Client: My target is the UPF0342 protein ABC1519 from Shouchella clausii: MSNAYDKAHELKEALAETQEFKSLYDLHRQIDADDIAKKMLENFRKLQLDLQQKQMQGVQISEEEAQQAQQQFELVSQHELISKLMDAEQRLSVIITDLNKIITEPLERIYGEPPQEQ

My starting binder is this antibody Fv: VH: QVQLVQSGAEVKKPGASVKVSCKASGYTFTNYFLHWVRQAPGQGLEWMGRIAPSSGSTKYAPRLQDRVTMTRDTSTSTVYMELSSLRSEDTAVYYCARDPVFLGMDYWGQGTTVTVSS VL: DVVMTQSPLSLPVTLGQPASISCKSSQSPVFGITPIYYHWFQQRPGQSPRRLIYKTSNRASGVPDRFSGSGSGTDFTLKISRVEAEDVGVYYCMQSNGTSYTFGQGTRLEIK

The two are predicted to dock like this:
Amino acid sequence: MSNAYDKAHELKEALAETQEFKSLYDLHRQIDADDIAKKMLENFRKLQLDLQQKQMQGVQISEEEAQQAQQQFELVSQHELISKLMDAEQRLSVIITDLNKIITEPLERIYGEPPQEQ
Amino acid sequence: QVQLVQSGAEVKKPGASVKVSCKASGYTFTNYFLHWVRQAPGQGLEWMGRIAPSSGSTKYAPRLQDRVTMTRDTSTSTVYMELSSLRSEDTAVYYCARDPVFLGMDYWGQGTTVTVSS
Amino acid sequence: DVVMTQSPLSLPVTLGQPASISCKSSQSPVFGITPIYYHWFQQRPGQSPRRLIYKTSNRASGVPDRFSGSGSGTDFTLKISRVEAEDVGVYYCMQSNGTSYTFGQGTRLEIK
Repeated sequence: MSNAYDKAHELKEALAETQEFKSLYDLHRQIDADDIAKKMLENFRKLQLDLQQKQMQGVQISEEEAQQAQQQFELVSQHELISKLMDAEQRLSVIITDLNKIITEPLERIYGEPPQEQ
Repeated sequence: QVQLVQSGAEVKKPGASVKVSCKASGYTFTNYFLHWVRQAPGQGLEWMGRIAPSSGSTKYAPRLQDRVTMTRDTSTSTVYMELSSLRSEDTAVYYCARDPVFLGMDYWGQGTTVTVSS
Repeated sequence: DVVMTQSPLSLPVTLGQPASISCKSSQSPVFGITPIYYHWFQQRPGQSPRRLIYKTSNRASGVPDRFSGSGSGTDFTLKISRVEAEDVGVYYCMQSNGTSYTFGQGTRLEIK
């Protein structure tokens, strides 16, 4: 019987060969080489972190902040490379979820679903 | 106070088009996304797409992408949804809804019934 | 495509008793730049939907404190601590990332 780690490395190699992974990898390379796209993405991530921090503190988002968030998101989502990156991330994340379900299926048959209460 | 008021019920034949309006008031129209969500009789909610009123930028559900068009008129604070090549399965209540980006649809219109029958 | 799966689809509950609705996403939020958020909506008979919970656990304005949301990863739960007659309706979870929006199938809550 093959070692589980050997099979995991085979899965890793298969994942790297998917069109979903190759697309994501190539889009990151293109964005890293485009100073404008890279800066737009950095600004968007900073906005995301600022909004997340406010939510953790229980602070309501003002109308001005909502406008700024909408404008930043609109700029990012209209950019050809960044829009494609977001689509590629979504496709790959579905695959990762499916693979995780396959890997954990034996445990779910024994114990049921993991606890959900947080 | 935020209000989204939609146009009246429509009865259409298969193959026709329908255009539903949603007039926004009580907030800065260009600061929020507007969505269209439909609900066939006895069925759940189906997201159709959204428009950013500031730029006119749209994103559509892939199933409807070839048949739906969303536009806006900032001078009247109104969003329009046009669905072409109507089929009987397009019979539904059509809702518009405001979205302060990342926080989900916080205000909904009253709904517009569209009936497609031969 | 992202799929949101609710359970149960039908939920008969005795007045005053708790209710719990589960929602599972087909998309993992483990990586990437795209923010992914989960929300809950209530649709009372004959009415438009209304937002109950946004970003997993935040109660919308005007929503009674008997409603609470929780979850992590791909698994999310809406709880009603004591069901009241006005809670009759259909409950939807929704996943959003700003460019793609997906509702669950809905859970019909009824008083038995």

What is the site like?

Consultant: It is mostly helical, mixing hydrophobic Leu41, Phe44, Phe73 and Met86 with polar residues such as Glu63, Gln70, Glu74 and Glu89. Binder residues carry a VH or VL label, and unlabelled residues are the target's. Numbering is sequential along each chain. All structures and binding effects here are computed estimates, untested by experiment.

Client: Is a variant with VH P100R and VL P35I likely to gain or lose affinity?

Consultant: A large gain is predicted, making it the current lead. In CDR-H3, VH Pro100 has no steady contact, whereas arginine forms a salt bridge with Glu63 and lies along Ala66, Gln67 and Gln70. In CDR-L1, VL Ile35 keeps proline's contact with Gln48 and trades Phe44 for Gln52. Greater reach plausibly helps, but the pose also shifts, and neither replacement earns the credit alone.

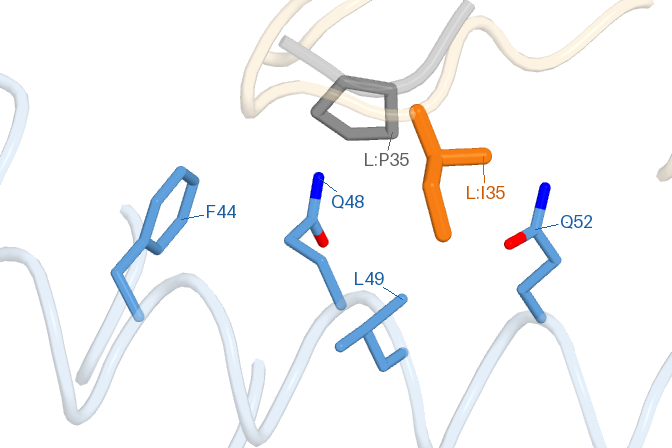
VL P35I near Phe44, Gln48, Leu49 and Gln52, with the old side chain gray, the new one orange and target residues blue. The close-ups each come from a single predicted structure, whose polar contacts are dashed; the text follows the consensus of the predictions, so the two can differ.

Client: How do VH D99E, VL N97S and VL T99L affect recognition?

Consultant: Predicted recognition improves, so all three carry forward. In CDR-L3, VL Leu99 rests against Phe73 and Met86, where threonine meets Ser77 and Met86. VH residue 99 only grazes Gln70 either way, and VL Ser97 keeps just a faint touch on Phe73. Leucine's hydrophobic fit is an appealing explanation, though it is not isolated.

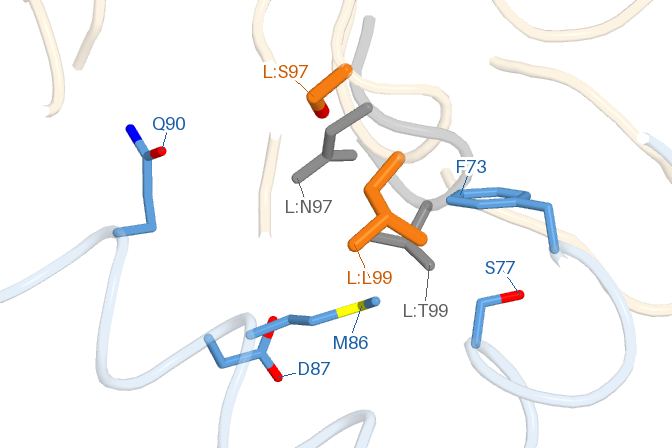
VL T99L and N97S near Phe73, Ser77, Met86 and Gln90.

Client: I'm considering VH R100L with VL L99T. Does it bind better or worse than the current lead?

Consultant: About the same, by prediction, so the lead stays. VH Leu100 loses the Glu63 salt bridge and a hydrogen bond to Gln67, but still covers Ala66, Gln67 and Gln70. VL Thr99 keeps Phe73 and loses Met86. This suggests that neither the charge nor that methionine contact is essential.

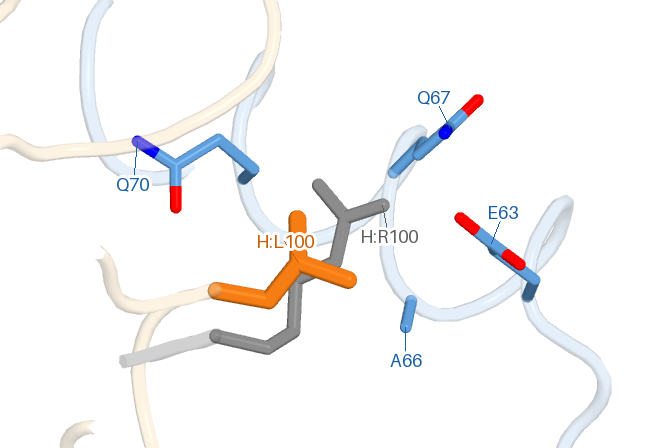
VH R100L near Glu63, Ala66, Gln67 and Gln70.

Client: Is binding diminished with VL I33L, Y38F and L99T?

Consultant: No, modelled binding holds level, and the lead is unchanged. VL Leu33 retains Leu41, Met86 and the backbone hydrogen bond to Glu89, adding Phe44 and a backbone bond to Gln48. That hydrophobic patch seems to accept either isomer. VL residue 38 has no lasting contact in either form, and VL Thr99 again gives up Met86.

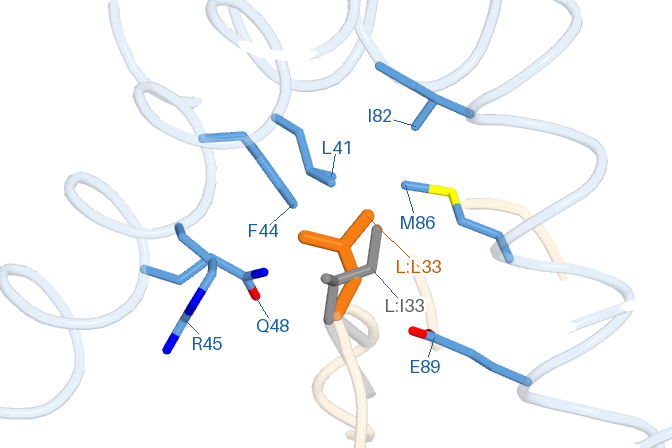
VL I33L near Leu41, Phe44, Gln48, Met86 and Glu89.

Client: Can I order VH F33N without worrying about losing binding?

Consultant: No, binding is expected to drop, so phenylalanine stays. In CDR-H1, VH Phe33 lies against Phe73 and Glu74. Asparagine exchanges these for a hydrogen bond to Gln70, while the bonds from VH Tyr32 to Glu63 and VH Ser54 to Glu74 disappear. A small amide apparently cannot replace the ring's broad surface, even with a new salt bridge from VH Arg50 to Glu74.

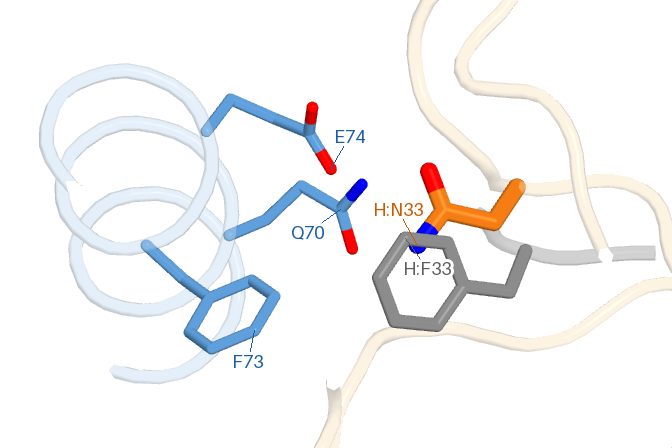
VH F33N near Gln70, Phe73 and Glu74.

Client: Is the variant with VH S54R, VL Q27S and VL F31D stronger or weaker?

Consultant: It is computed to be on par, and is not adopted. VH Arg54 turns a hydrogen bond with Glu74 into a salt bridge. VL Ser27 hydrogen-bonds to Ser93, which glutamine simply touches, and meets Val94. VL Asp31 loses the ring's contacts with Glu89, Leu92 and Ser93, perhaps partly through repulsion by the glutamate. Gains and losses may cancel.

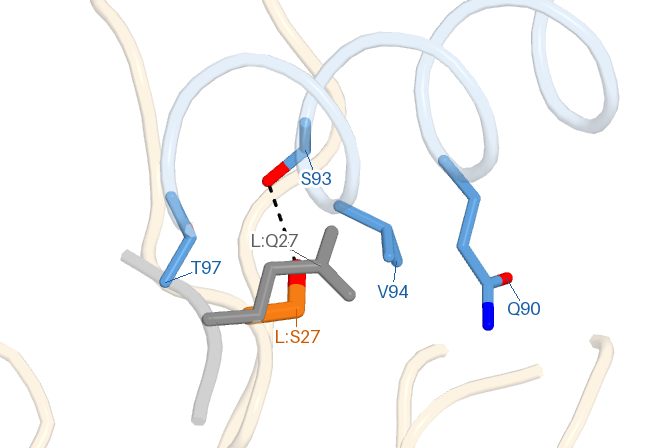
VL Q27S near Gln90, Ser93, Val94 and Thr97.

Client: Would VH R100H gain or lose affinity?

Consultant: Probably neither; predicted affinity holds, and arginine stays. Histidine keeps only the Ala66 contact, while VH Phe33 picks up Gln70 and VH Leu103 picks up Ile61. As a lone replacement, it is cleaner evidence that the Glu63 salt bridge is dispensable, possibly because neighbours compensate.

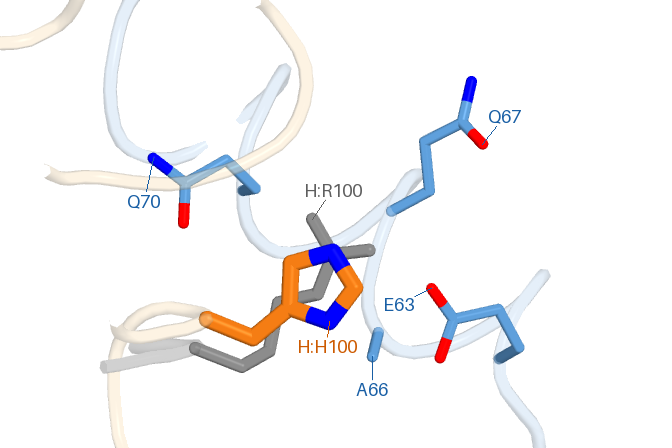
VH R100H near Glu63, Ala66, Gln67 and Gln70.

Client: Help me understand what VH R100Q with VL I33L does to recognition.

Consultant: Modelled recognition suffers, so neither is kept. VH Gln100 touches Ile61 and Ala66 but lacks arginine's links to Glu63, Gln67 and Gln70. VL Leu33 again adds Phe44 and Gln48. Elsewhere, VH Phe33 and VH Ser54 both let go of Glu74. That rearrangement could matter, but the blame cannot be assigned to one replacement.

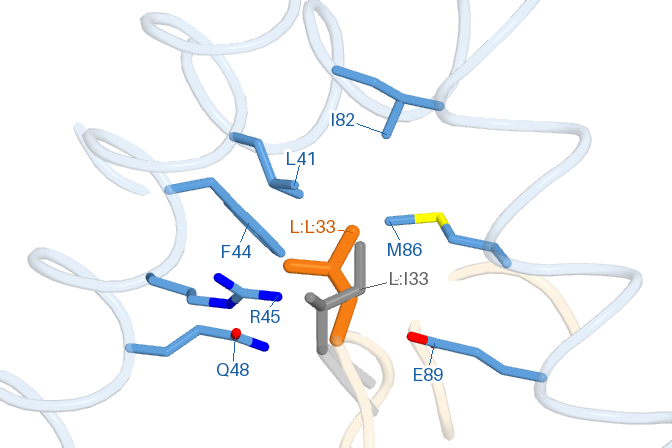
VL I33L among Leu41, Phe44, Gln48, Met86 and Glu89.

Client: I'm weighing VH F33L, VH R100Q and VL T34G together. Better or worse?

Consultant: Far worse in predicted binding, and the lead stands. VH Leu33 engages Gln70 instead of Phe73 and Glu74, and VH Gln100 retains only Ala66. VL Gly34 makes a backbone hydrogen bond to Glu89, which threonine only brushes. Losing the aromatic ring fits the VH F33N result, and glycine may loosen its loop, but their shares are unknown.

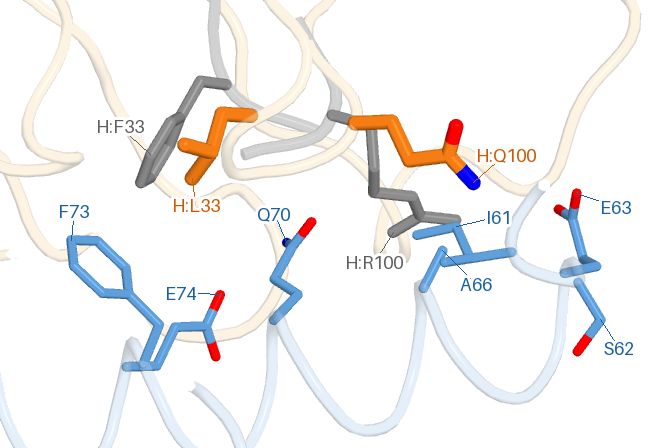
VH R100Q and F33L near Glu63, Ala66, Gln70, Phe73 and Glu74.

Client: Do VH R100Q, VL F31L and VL I35P diminish binding?

Consultant: Yes, computed binding falls, so they are set aside. VH Gln100 again touches just Ile61 and Ala66. VL Leu31 loses hold of Glu89, Leu92 and Ser93, suggesting that hydrophobicity alone does not reproduce the ring's fit. VL Pro35 meets Phe44 and Phe73 instead of Gln48. The whole pose moves too, blurring the cause.

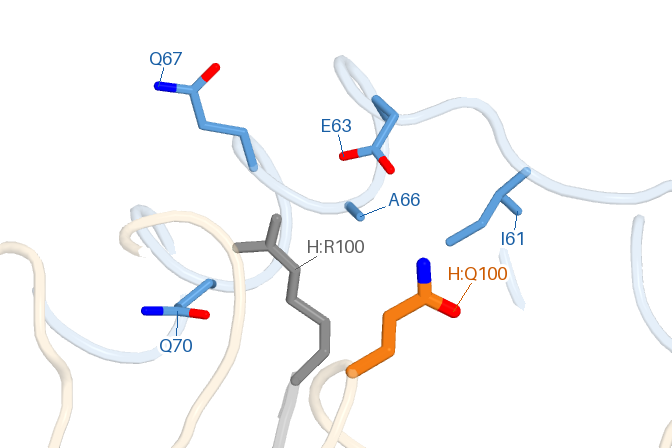
VH R100Q near Ile61, Glu63, Ala66, Gln67 and Gln70.

Client: Can I order VH R100P with VL I35P and L99T without losing binding?

Consultant: Not quite; a slight drop is expected, so the lead remains. All three restore starting residues. VH Pro100 merely skims Ile61, VL Pro35 swaps Gln48 for Phe44 and Phe73, and VL Thr99 loses Met86. The penalty is small given the large gain when these prolines are replaced. New hydrogen bonds from VH Asn31 to Glu63 may cushion it.

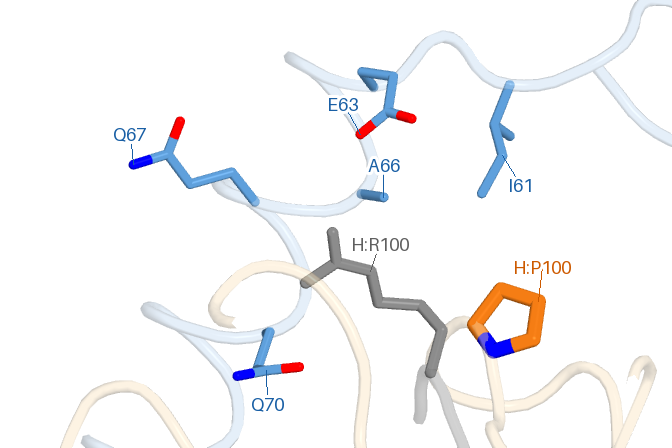
VH R100P near Ile61, Glu63, Ala66, Gln67 and Gln70.

Client: Is VL Y38F alone a stronger or weaker binder than the current lead?

Consultant: Slightly stronger, by prediction, and it becomes the current lead. The replacement removes a hydroxyl from a CDR-L1 ring. Neither residue touches the target consistently, so contacts do not explain the gain.

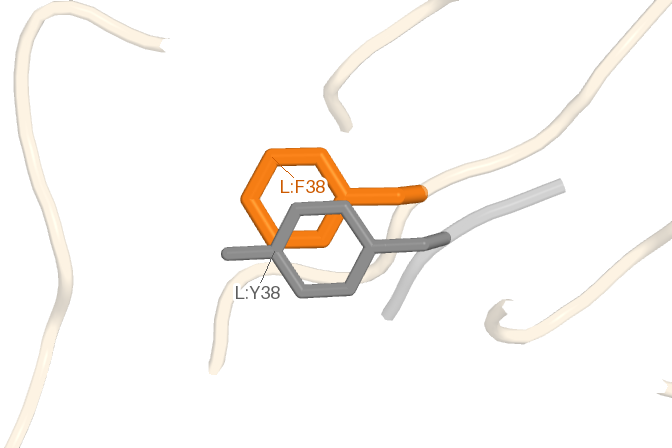
VL Y38F, with no target residue close enough to draw.

Client: How do you assess VL N58S for affinity?

Consultant: Predicted affinity is about level, so asparagine stays. In CDR-L2, VL Asn58 hydrogen-bonds to Gln55, while the shorter serine finds no stable partner. Either that bond is worth little, or new contacts, such as VH Phe102 with Gln48, offset it.

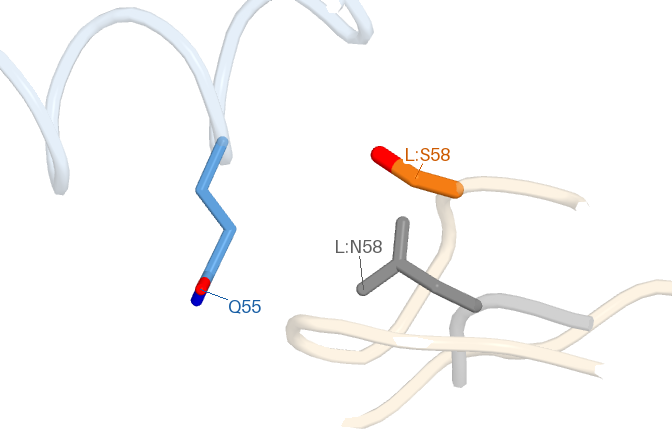
VL N58S near Gln55.

Client: I wonder how VH S57N with VL I33L affects recognition.

Consultant: Modelled recognition looks essentially the same, and neither carries forward. In CDR-H2, VH Asn57 sits against Gln78 as serine does. VL Leu33 keeps Leu41, Phe44, Met86 and the backbone bonds, but misses Arg45 and Leu85, which isoleucine reaches in this lead. The shared contacts appear sufficient.

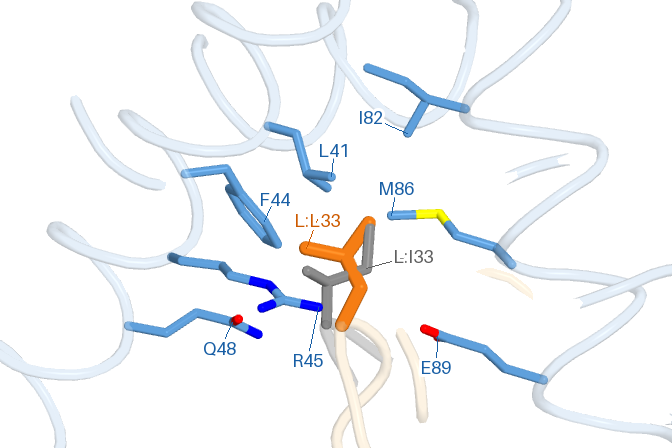
VL I33L near Leu41, Phe44, Arg45, Met86 and Glu89.

Client: Before I order VH R100Q with VL I35P, does it bind better or worse?

Consultant: Neither; predicted binding is similar, and the lead holds. VH Gln100 gives up arginine's polar bonds and rests on Ile61 and Ala66, while VL Pro35 trades Gln48 for Phe44 and Phe73. Glutamine is therefore not always harmful here. The same pair fares worse alongside VL F31L, which points toward that replacement, although that variant also lacks VL Y38F.

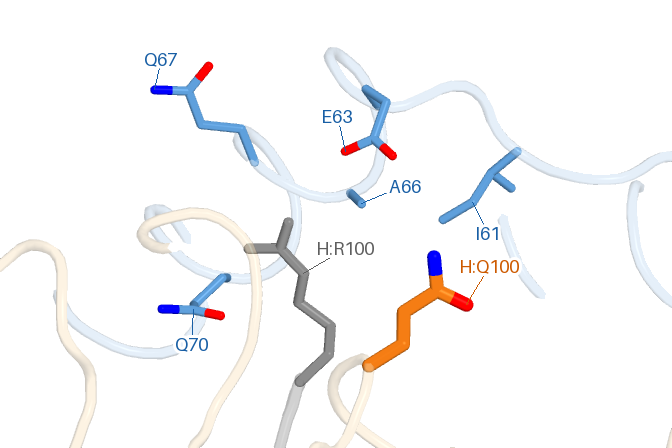
VH R100Q beside Ile61, Glu63, Ala66, Gln67 and Gln70.

Client: Which design is best overall?

Consultant: The one carrying VH D99E and P100R with VL P35I, Y38F, N97S and T99L. It is predicted to bind far better than the start, with moderate confidence in the interface. Its sequence is: VH: QVQLVQSGAEVKKPGASVKVSCKASGYTFTNYFLHWVRQAPGQGLEWMGRIAPSSGSTKYAPRLQDRVTMTRDTSTSTVYMELSSLRSEDTAVYYCARERVFLGMDYWGQGTTVTVSS VL: DVVMTQSPLSLPVTLGQPASISCKSSQSPVFGITIIYFHWFQQRPGQSPRRLIYKTSNRASGVPDRFSGSGSGTDFTLKISRVEAEDVGVYYCMQSSGLSYTFGQGTRLEIK

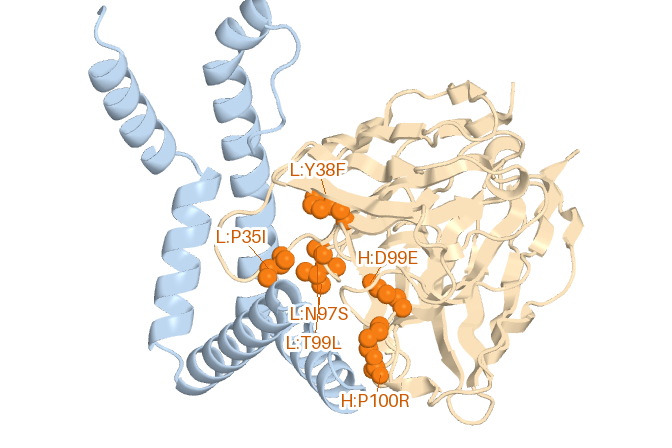
The final complex, with the target pale blue, the binder pale orange and side chains that differ from the start as orange spheres.

Client: What does this target want from a binder?

Consultant: The predictions favor hydrophobic cover around Phe73 and Met86. The clearest case is the aromatic ring of VH Phe33, joined by VH Val101 and VH Phe102, neither of them varied, and VL Leu99, where threonine is also tolerated. VL position 33 suits isoleucine or leucine, with its backbone bonded to Glu89.

At VH position 100, they favor a side chain that reaches Ala66. Arginine does so, but histidine serves about as well, and glutamine depends on its company. They also lean toward VL Ile35, on evidence from combinations only, and slightly toward VL Phe38.

Avoid trading VH Phe33 for a small polar residue or restoring the prolines at VH 100 and VL 35 together. Be cautious about replacing VL Phe31, whose loss appears tolerated only alongside new polar contacts elsewhere.